# Side-chain swaps in a nanobody against the E9imm peptide

The target was the E9imm peptide from Paenibacillus: MEQTLSYEKIFEWVRDIQDAHDSGKPYEEKLKLLKTNVTYPDVEELLRHTDQSVEFVAKRLFHHRSVLPGDLSREELIGLVEQLMQCSGEEWEMDIWLDMITSSVADPSISDYIFWSDEDLSAEEIVDKALAYKPILL

The starting binder was a nanobody of 118 residues: EVQLVESGGGLVQAGGSLRLSCAASGSIANVPINRWYRQAPGKQRELVASIDAFGETKYVDSVKGRFTISRDNAENTLYLQMNSLKPEDTAVYYCWDKKGASKSDSYWGQGTQVTVSS

Predicted structure:
């Protein structure tokens, strides 16, 4: 049986955990159950930073995609940066794209090139700058 | 075609406040990055504040705690609230807008003068 947890069930569990937390009721057993049924690496951190709706958290958990350095080609990475810079998705989609971008490169500053660079960089220039990064060896 | 028009500049005494506005033709809500820059006489243009599609903000150190960037998607307007103004904040302030992934997708306003007297 190759079933994944449905979006509707994840939404239900996220809501129930947040309601229990807000009312001072126990939620730890349901939180453990949620953590074992999703691939997102730090469910507790996601829940802690909650200006976020139940919908955002549930979508983020359901659609999470783990990537490692080397999983994405240069062109795929440029495409993600382009999509993010076009603001072409919902907030949960863009959070996934940013996570995939930052997880794909060694350069810790890639998000700063997107958001805080003194230069007006294109998506291609951002990616090439990040891929040219050489870690400082100590 | 995008046009950006800044307003709200003027002369203010040190310690005072101003709120800059940047009105955009077209939807500012679909822009992942909005920024304020400034250029003081005889100096290079510098980044002051940025807001991204997630609402996350960053500031140059000299304005942290005094300036607040914000965006009103319903009014299609970018703001810079400037408090505790200092003479060194005197500059022409520009809004900047990026609506895509290429350099040709970035747009500048014409600028608004802010002058802070001692």
């Amino acid at each position: 049986m190759e079933q994944t947890l449905s979006y509707e069930k994840i939404f239900e569990w996220v809501r129930d955990i947040q309601d229990a937390h807000d009312s001072g009721k126990p939620y730890e057993e349901k939180l453990k159950l949620l953590k074992t049924n999703v691939t997102y690496p730090d469910v507790e951190e996601l829940l802690r930073h909650t200006d976020q709706s139940v919908e955002f958290v549930a979508k983020r958990l359901f659609h999470h995609r783990s990537v490692l350095p080397g999983d994405l080609s240069r062109e795929e990475l440029i495409g993600l940066v382009e999509q993010l810079m076009q603001c072409s998705g919902e907030e949960w989609e863009m959070d996934i794209w940013l996570d995939m971008i930052t997880s794909s490169v060694a350069d810790p500053s890639i998000s700063d090139y997107i958001f805080w660079s003194d230069e007006d960089l294109s998506a291609e220039e951002i990616v090439d700058k990040a891929l040219a990064y050489k870690p400082i060896l100590l | 075609e995008v046009q950006l028009v800044e307003s709200g500049g003027g002369l203010v005494q040190a310690g005072g406040s101003l709120r800059l506005s940047c009105a955009a033709s077209g939807s500012i809500a679909n822009v992942p990055i909005n920024r304020w820059y400034r250029q003081a006489p005889g100096k290079q243009r510098e980044l002051v504040a940025s807001i991204d599609a997630f609402g996350e903000t960053k500031y140059v150190d000299s304005v942290k705690g005094r300036f607040t960037i914000s965006r009103d998607n319903a009014e299609n307007t970018l703001y810079l609230q400037m408090n505790s103004l200092k003479p060194e904040d005197t500059a022409v302030y520009y809004c900047w807008d990026k609506k895509g992934a290429s350099k040709s997708d970035s747009y500048w306003g014409q600028g608004t003068q802010v002058t802070v007297s001692s």

Residues are numbered sequentially along each chain, not by an antibody scheme. All structures and effects on binding described here were computed, and none was measured.

The target site was largely helical. It combined nonpolar residues (Leu84, Met85, Cys87, Met94, Leu98, Ile114, Phe115 and Trp116) with many acidic ones, including Glu82, Asp95, Asp112, Asp120 and Glu125. The nanobody's CDR1 and CDR2 loops lay mainly against the nonpolar group, while CDR3 reached toward the target's Glu82, Asp120 and Glu125.

## Phe54→Leu

The binder's Phe54, in CDR2, rested against Leu84, Met94, Asp95, Leu98 and Phe115 of the target. When it was swapped for leucine, the resulting nanobody was predicted to bind more loosely than the starting design. It could not be placed reliably on the target, so its contacts were unknown. Leucine is nonpolar but smaller and branched, and probably could not fill the space as the flat ring did.

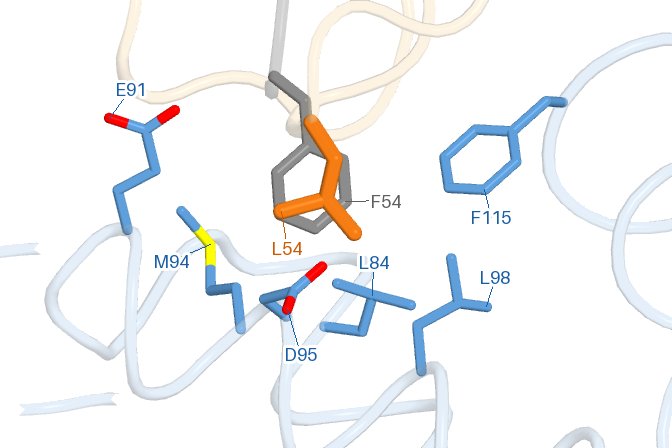
Phe54→Leu among the target's Leu84, Met94, Leu98 and Phe115, with the old side chain gray, the new one orange and target residues blue. Only one of the repeated predictions is pictured each time, with dashes for its possible hydrogen bonds; the description keeps to bonds found in a majority of the models.

## Phe54→Lys, Gly100→Leu and Ser102→Asp

This variant swapped the same ring along with two CDR3 residues: Gly100, which grazed the target's Met85 and Gln86, and Ser102, which grazed its Ser122. In predicted binding, the advantage went to the starting design. No dependable pose emerged. A charge at position 54 would plausibly be costly among nonpolar neighbours, but the three swaps could not be judged separately.

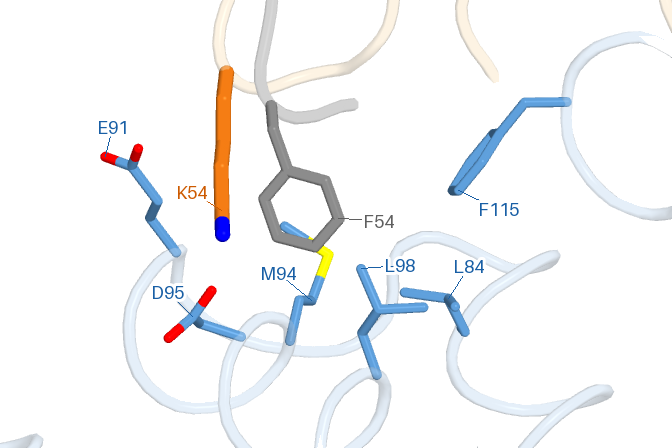
Phe54→Lys near the target's Met94, Asp95 and Phe115, with the variant laid onto the earlier design's pose.

## Pro32→Ser

In CDR1, the binder's Pro32 lay against the target's Met85. The serine variant was predicted to perform worse against the target than the starting design, and its position remained uncertain. A small polar side chain probably offered the methionine too little nonpolar surface.

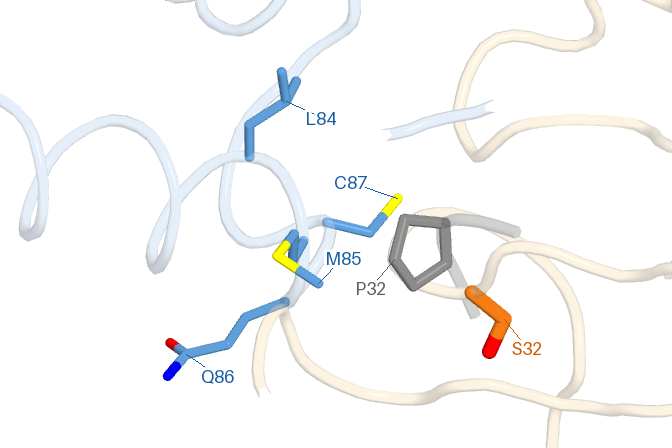
Pro32→Ser beside the target's Met85 and Cys87, with the variant laid onto the earlier design's pose.

## Phe54→Ala

Swapping Phe54 for alanine left only a methyl group in place of the ring that met the target's Leu84, Met94, Leu98 and Phe115. The result was a looser predicted binder than the starting design. Again no reliable complex was obtained, and together with the leucine result this suggested that nonpolar character without sufficient bulk was not enough here.

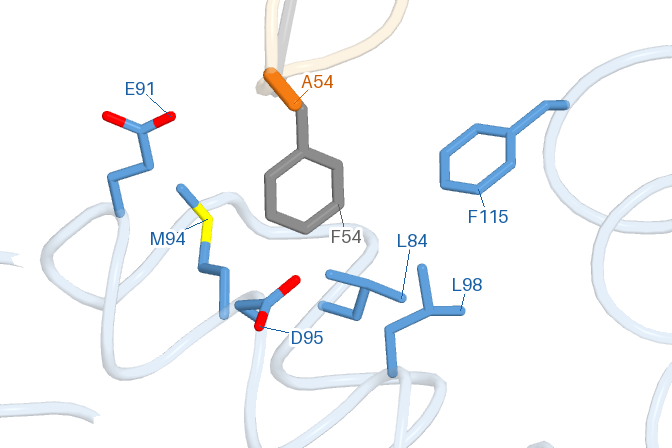
Phe54→Ala near the target's Leu84, Met94 and Leu98, with the variant laid onto the earlier design's pose.

## Arg35→Lys

The binder's Arg35, in CDR1, donated a hydrogen bond to the backbone of the target's Ser117. Set against the lysine variant, the starting design held the advantage in computed binding. The variant's placement was unresolved. Since lysine retained the positive charge, arginine's longer reach and flat hydrogen-bonding head may have been what mattered.

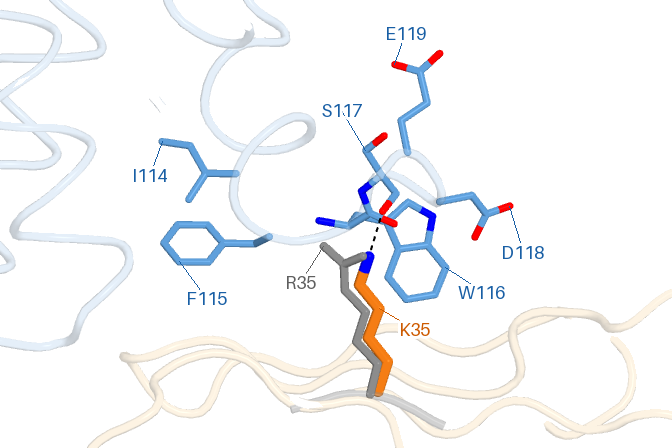
Arg35→Lys beside the target's Trp116, Ser117 and Asp118.

## Pro32→Leu, Arg35→Asn and Ala53→Leu

These swaps altered Pro32, next to the target's Met85; Arg35, bonded to its Ser117; and Ala53 of CDR2, which only brushed its Cys87. The variant was expected to perform worse than the starting design, and it yielded no trustworthy pose. Asparagine may have been too short to reach Ser117, although the combination allowed no verdict on any one swap.

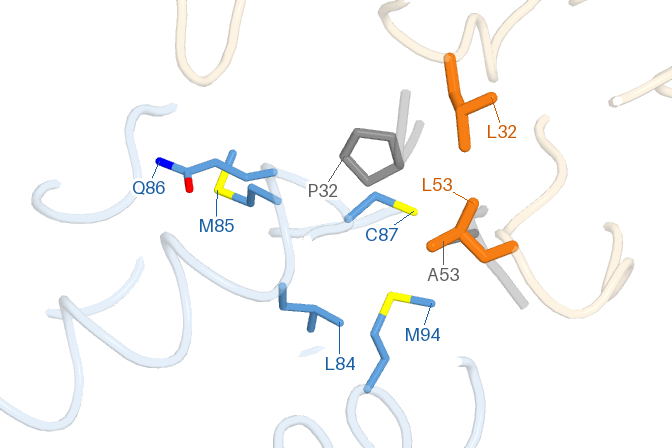
Pro32→Leu and Ala53→Leu near the target's Met85, Cys87 and Met94, with the variant laid onto the earlier design's pose.

## Ser50→Arg, Phe54→Glu and Gly100→His

The binder's Ser50, in CDR2, hydrogen-bonded to the backbone of the target's Phe115 and leaned on Trp116. It was swapped together with Phe54, in its nonpolar cluster, and Gly100, near the target's Met85. This nanobody was predicted to bind less tightly than the starting design and had no well-defined pose. Crowding by arginine and repulsion between glutamate and the target's Asp95 were both plausible, but neither was isolated.

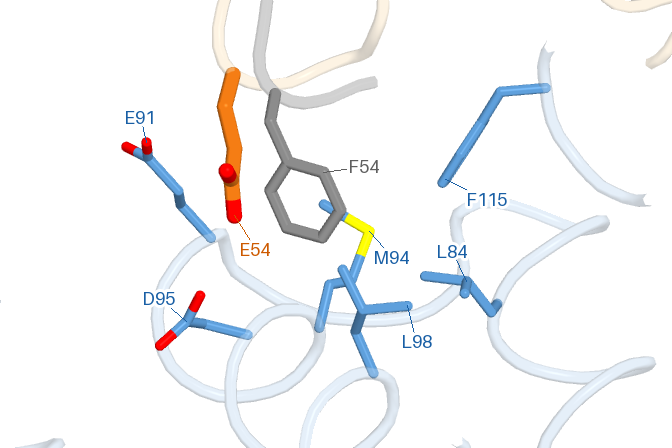
Phe54→Glu near the target's Glu91, Met94 and Asp95, with the variant laid onto the earlier design's pose.

## Gly100→Ser

Here Gly100, in marginal contact with the target's Met85 and Gln86, was swapped alone for serine. The predicted advantage lay with the starting design. The variant could not be positioned with confidence, and glycine's slight contacts did not explain the loss. CDR3 may have needed a backbone shape that glycine adopts more easily than other residues.

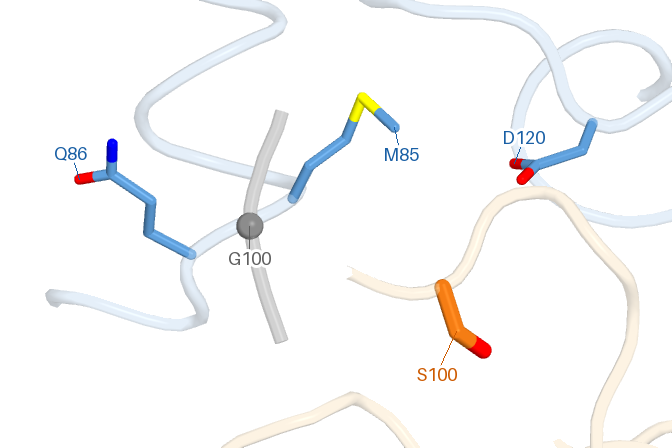
Gly100→Ser near the target's Met85, Gln86 and Asp120, with the variant laid onto the earlier design's pose.

## Asp52→Asn

The binder's Asp52, in CDR2, sat against the target's Phe115. The asparagine variant was predicted to perform far better than the starting design, and it became the best design so far.

Asn52 contacted Trp116 as well as Phe115, while the binder's Lys98 lost its packing against the target's Met85. Because the two side chains are nearly identical in size, the likely benefit was the removal of a negative charge from beside aromatic rings on an already acidic target.

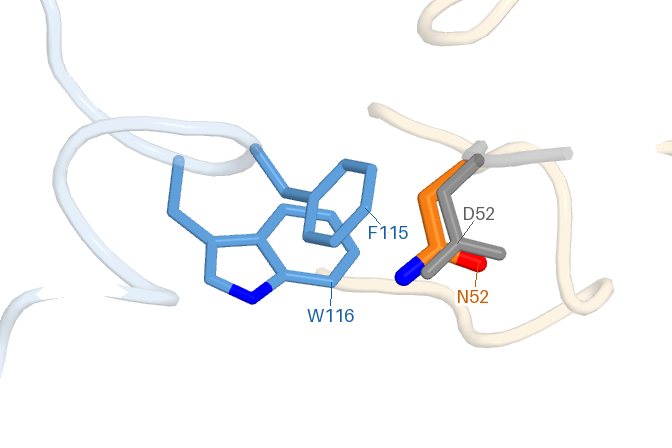
Asp52→Asn against the target's Phe115 and Trp116.

## Ala53→Val

With Asn52 in place, the binder's Ala53 made only glancing contact with the target's Cys87 and Phe115. Swapping it for valine gave a tighter predicted binder than the best design so far, and the swap was kept.

Val53 nestled against Cys87 and Met94 of the target. Its added methyl groups probably filled space that alanine had left open. Whether the larger leucine would also fit remained unknown, since it had appeared only alongside other swaps.

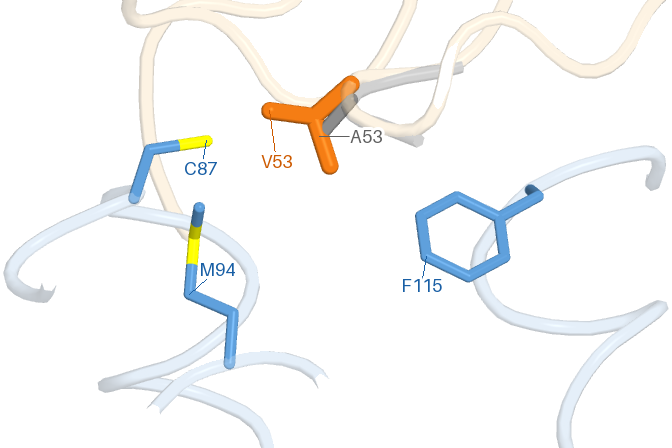
Ala53→Val beside the target's Cys87, Met94 and Phe115.

## Pro32→Leu, Ser104→Gly and Ser106→Asn

By this stage Pro32 rested on the target's Met85 and Cys87. In CDR3, Ser104 had no persistent contact, and Ser106 hydrogen-bonded to the target's Asp120. Against the best design so far, the advantage in predicted binding went to the variant, and all three swaps were carried forward.

Leu32 kept the proline's contacts and extended to the target's Ile114 and Phe115. The backbone of Gly104 hydrogen-bonded to Asp120, and the binder's Lys103 gained a hydrogen bond to that residue's backbone. Asn106, however, only skimmed Asp120, and the binder's Lys58 lost its salt bridge to the target's Asp112. Broader nonpolar packing and a better-seated CDR3 could each have contributed. Leu32 had also been part of an earlier, weaker variant, a reminder that a group's outcome need not describe each member.

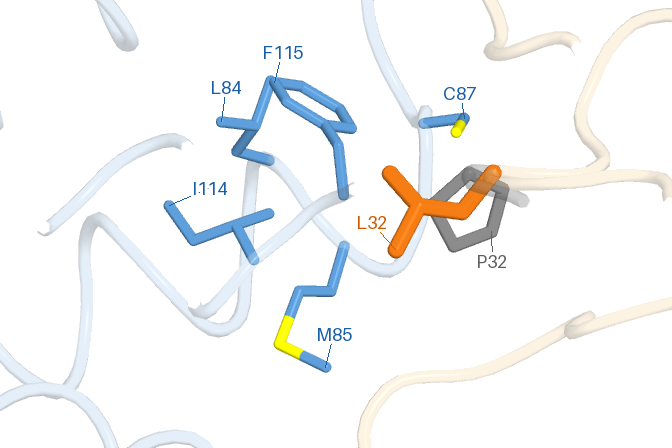
Pro32→Leu among the target's Met85, Cys87, Ile114 and Phe115.

## Leu32→Lys

The binder's Leu32, which spanned the target's Met85, Cys87, Ile114 and Phe115, was next swapped for lysine. This variant was predicted to perform far worse than the best design so far.

Lys32 retained only the contact with Cys87, and the neighbouring Ile33 lost its hold on the target's Phe115. A new salt bridge from the binder's Arg35 to Asp118 and new packing of Val53 on Phe115 did not compensate. Despite the target's overall acidity, this patch appeared to prefer a nonpolar partner.

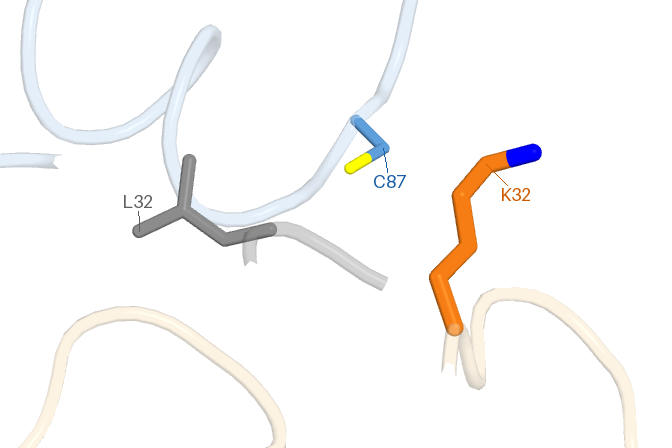
Leu32→Lys beside the target's Cys87, with the old binder laid onto the new pose.

## Asn52→Tyr

Asn52 lay against the target's Phe115 and Trp116. With tyrosine there, the nanobody was predicted to bind far more loosely than the best design so far. No credible pose was found. Although aromatic rings often pack well together, this space probably accommodated only a compact side chain.

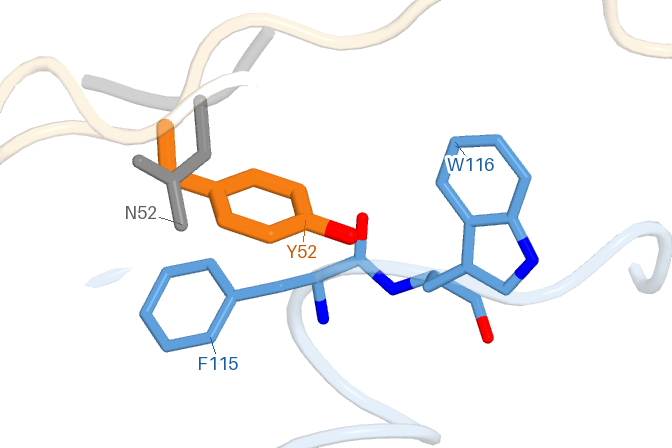
Asn52→Tyr next to the target's Phe115 and Trp116.

## Leu32→Thr, Ile33→Leu and Phe54→Tyr

All three original residues touched the target's Phe115, with Leu32 also reaching Met85 and Phe54 reaching Met94 and Leu98. In computed binding, the best design so far held a large advantage. The variant's contacts could not be established. A shorter residue at 32, altered branching at 33 or a buried hydroxyl at 54 might each have disturbed the packing.

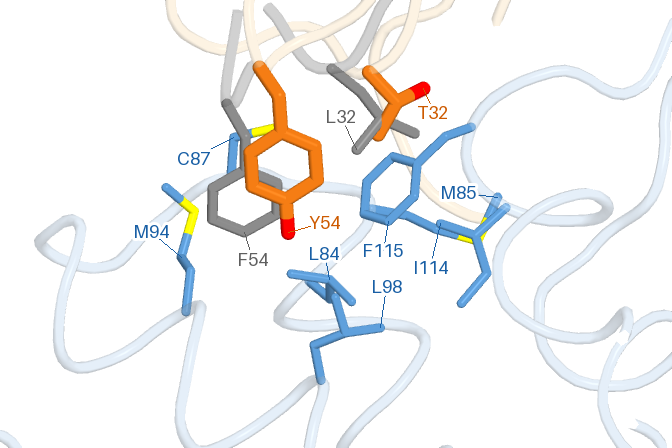
Phe54→Tyr and Leu32→Thr near the target's Met85, Met94, Leu98 and Phe115.

## Gly100→Leu

The binder's Gly100, now only brushing the target's Met85, was swapped alone for leucine. The variant was expected to perform worse than the best design so far.

Leu100 found no lasting contact, and the binder's Lys103 lost its hydrogen bond to the backbone of the target's Asp120. As with serine, adding a side chain may have disturbed the shape of the loop.

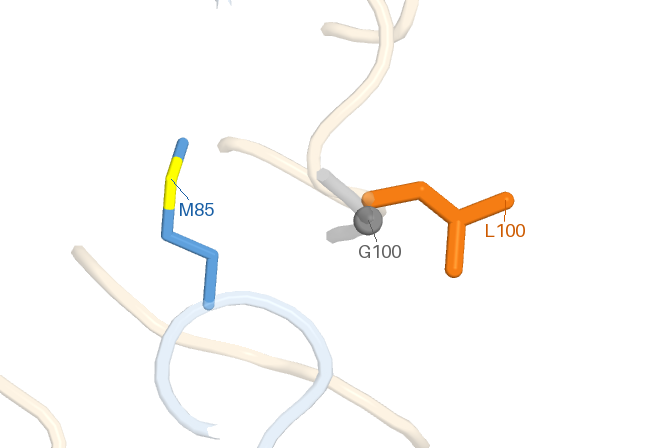
Gly100→Leu near the target's Met85.

## The resulting design and the target's preferences

The best design overall carried Pro32→Leu, Asp52→Asn, Ala53→Val, Ser104→Gly and Ser106→Asn: EVQLVESGGGLVQAGGSLRLSCAASGSIANVLINRWYRQAPGKQRELVASINVFGETKYVDSVKGRFTISRDNAENTLYLQMNSLKPEDTAVYYCWDKKGASKGDNYWGQGTQVTVSS

It was predicted to bind far better than the starting design, and its interface was modelled with confidence.

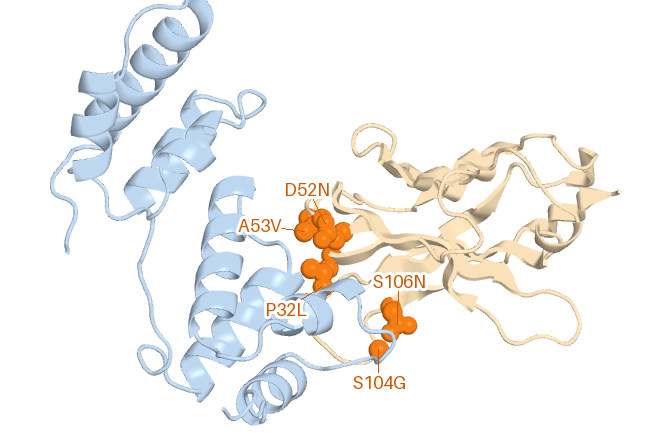
The whole final complex, with the target pale blue, the binder pale orange and the side chains that differ from the start as orange spheres.

The predictions favored nonpolar side chains over the target's surface from Leu84 to Phe115: leucine at binder position 32, valine at 53 and phenylalanine at 54. Ile33 also packed there, though it was never varied alone. Beside the target's Phe115 and Trp116, position 52 did best with the compact, neutral asparagine, and arginine at 35 supplied the bond to Ser117.

At the acidic edge, the binder's Lys98 and Lys103 formed salt bridges with Asp120 and Glu125, respectively, and the backbone of Gly104 bonded to Asp120, although these contributions were not tested individually. Glycine was preferred at 100. The predictions argued against serine or lysine at 32, lysine at 35, negative charge or a bulky ring at 52, smaller side chains at 54, and adding a side chain at 100.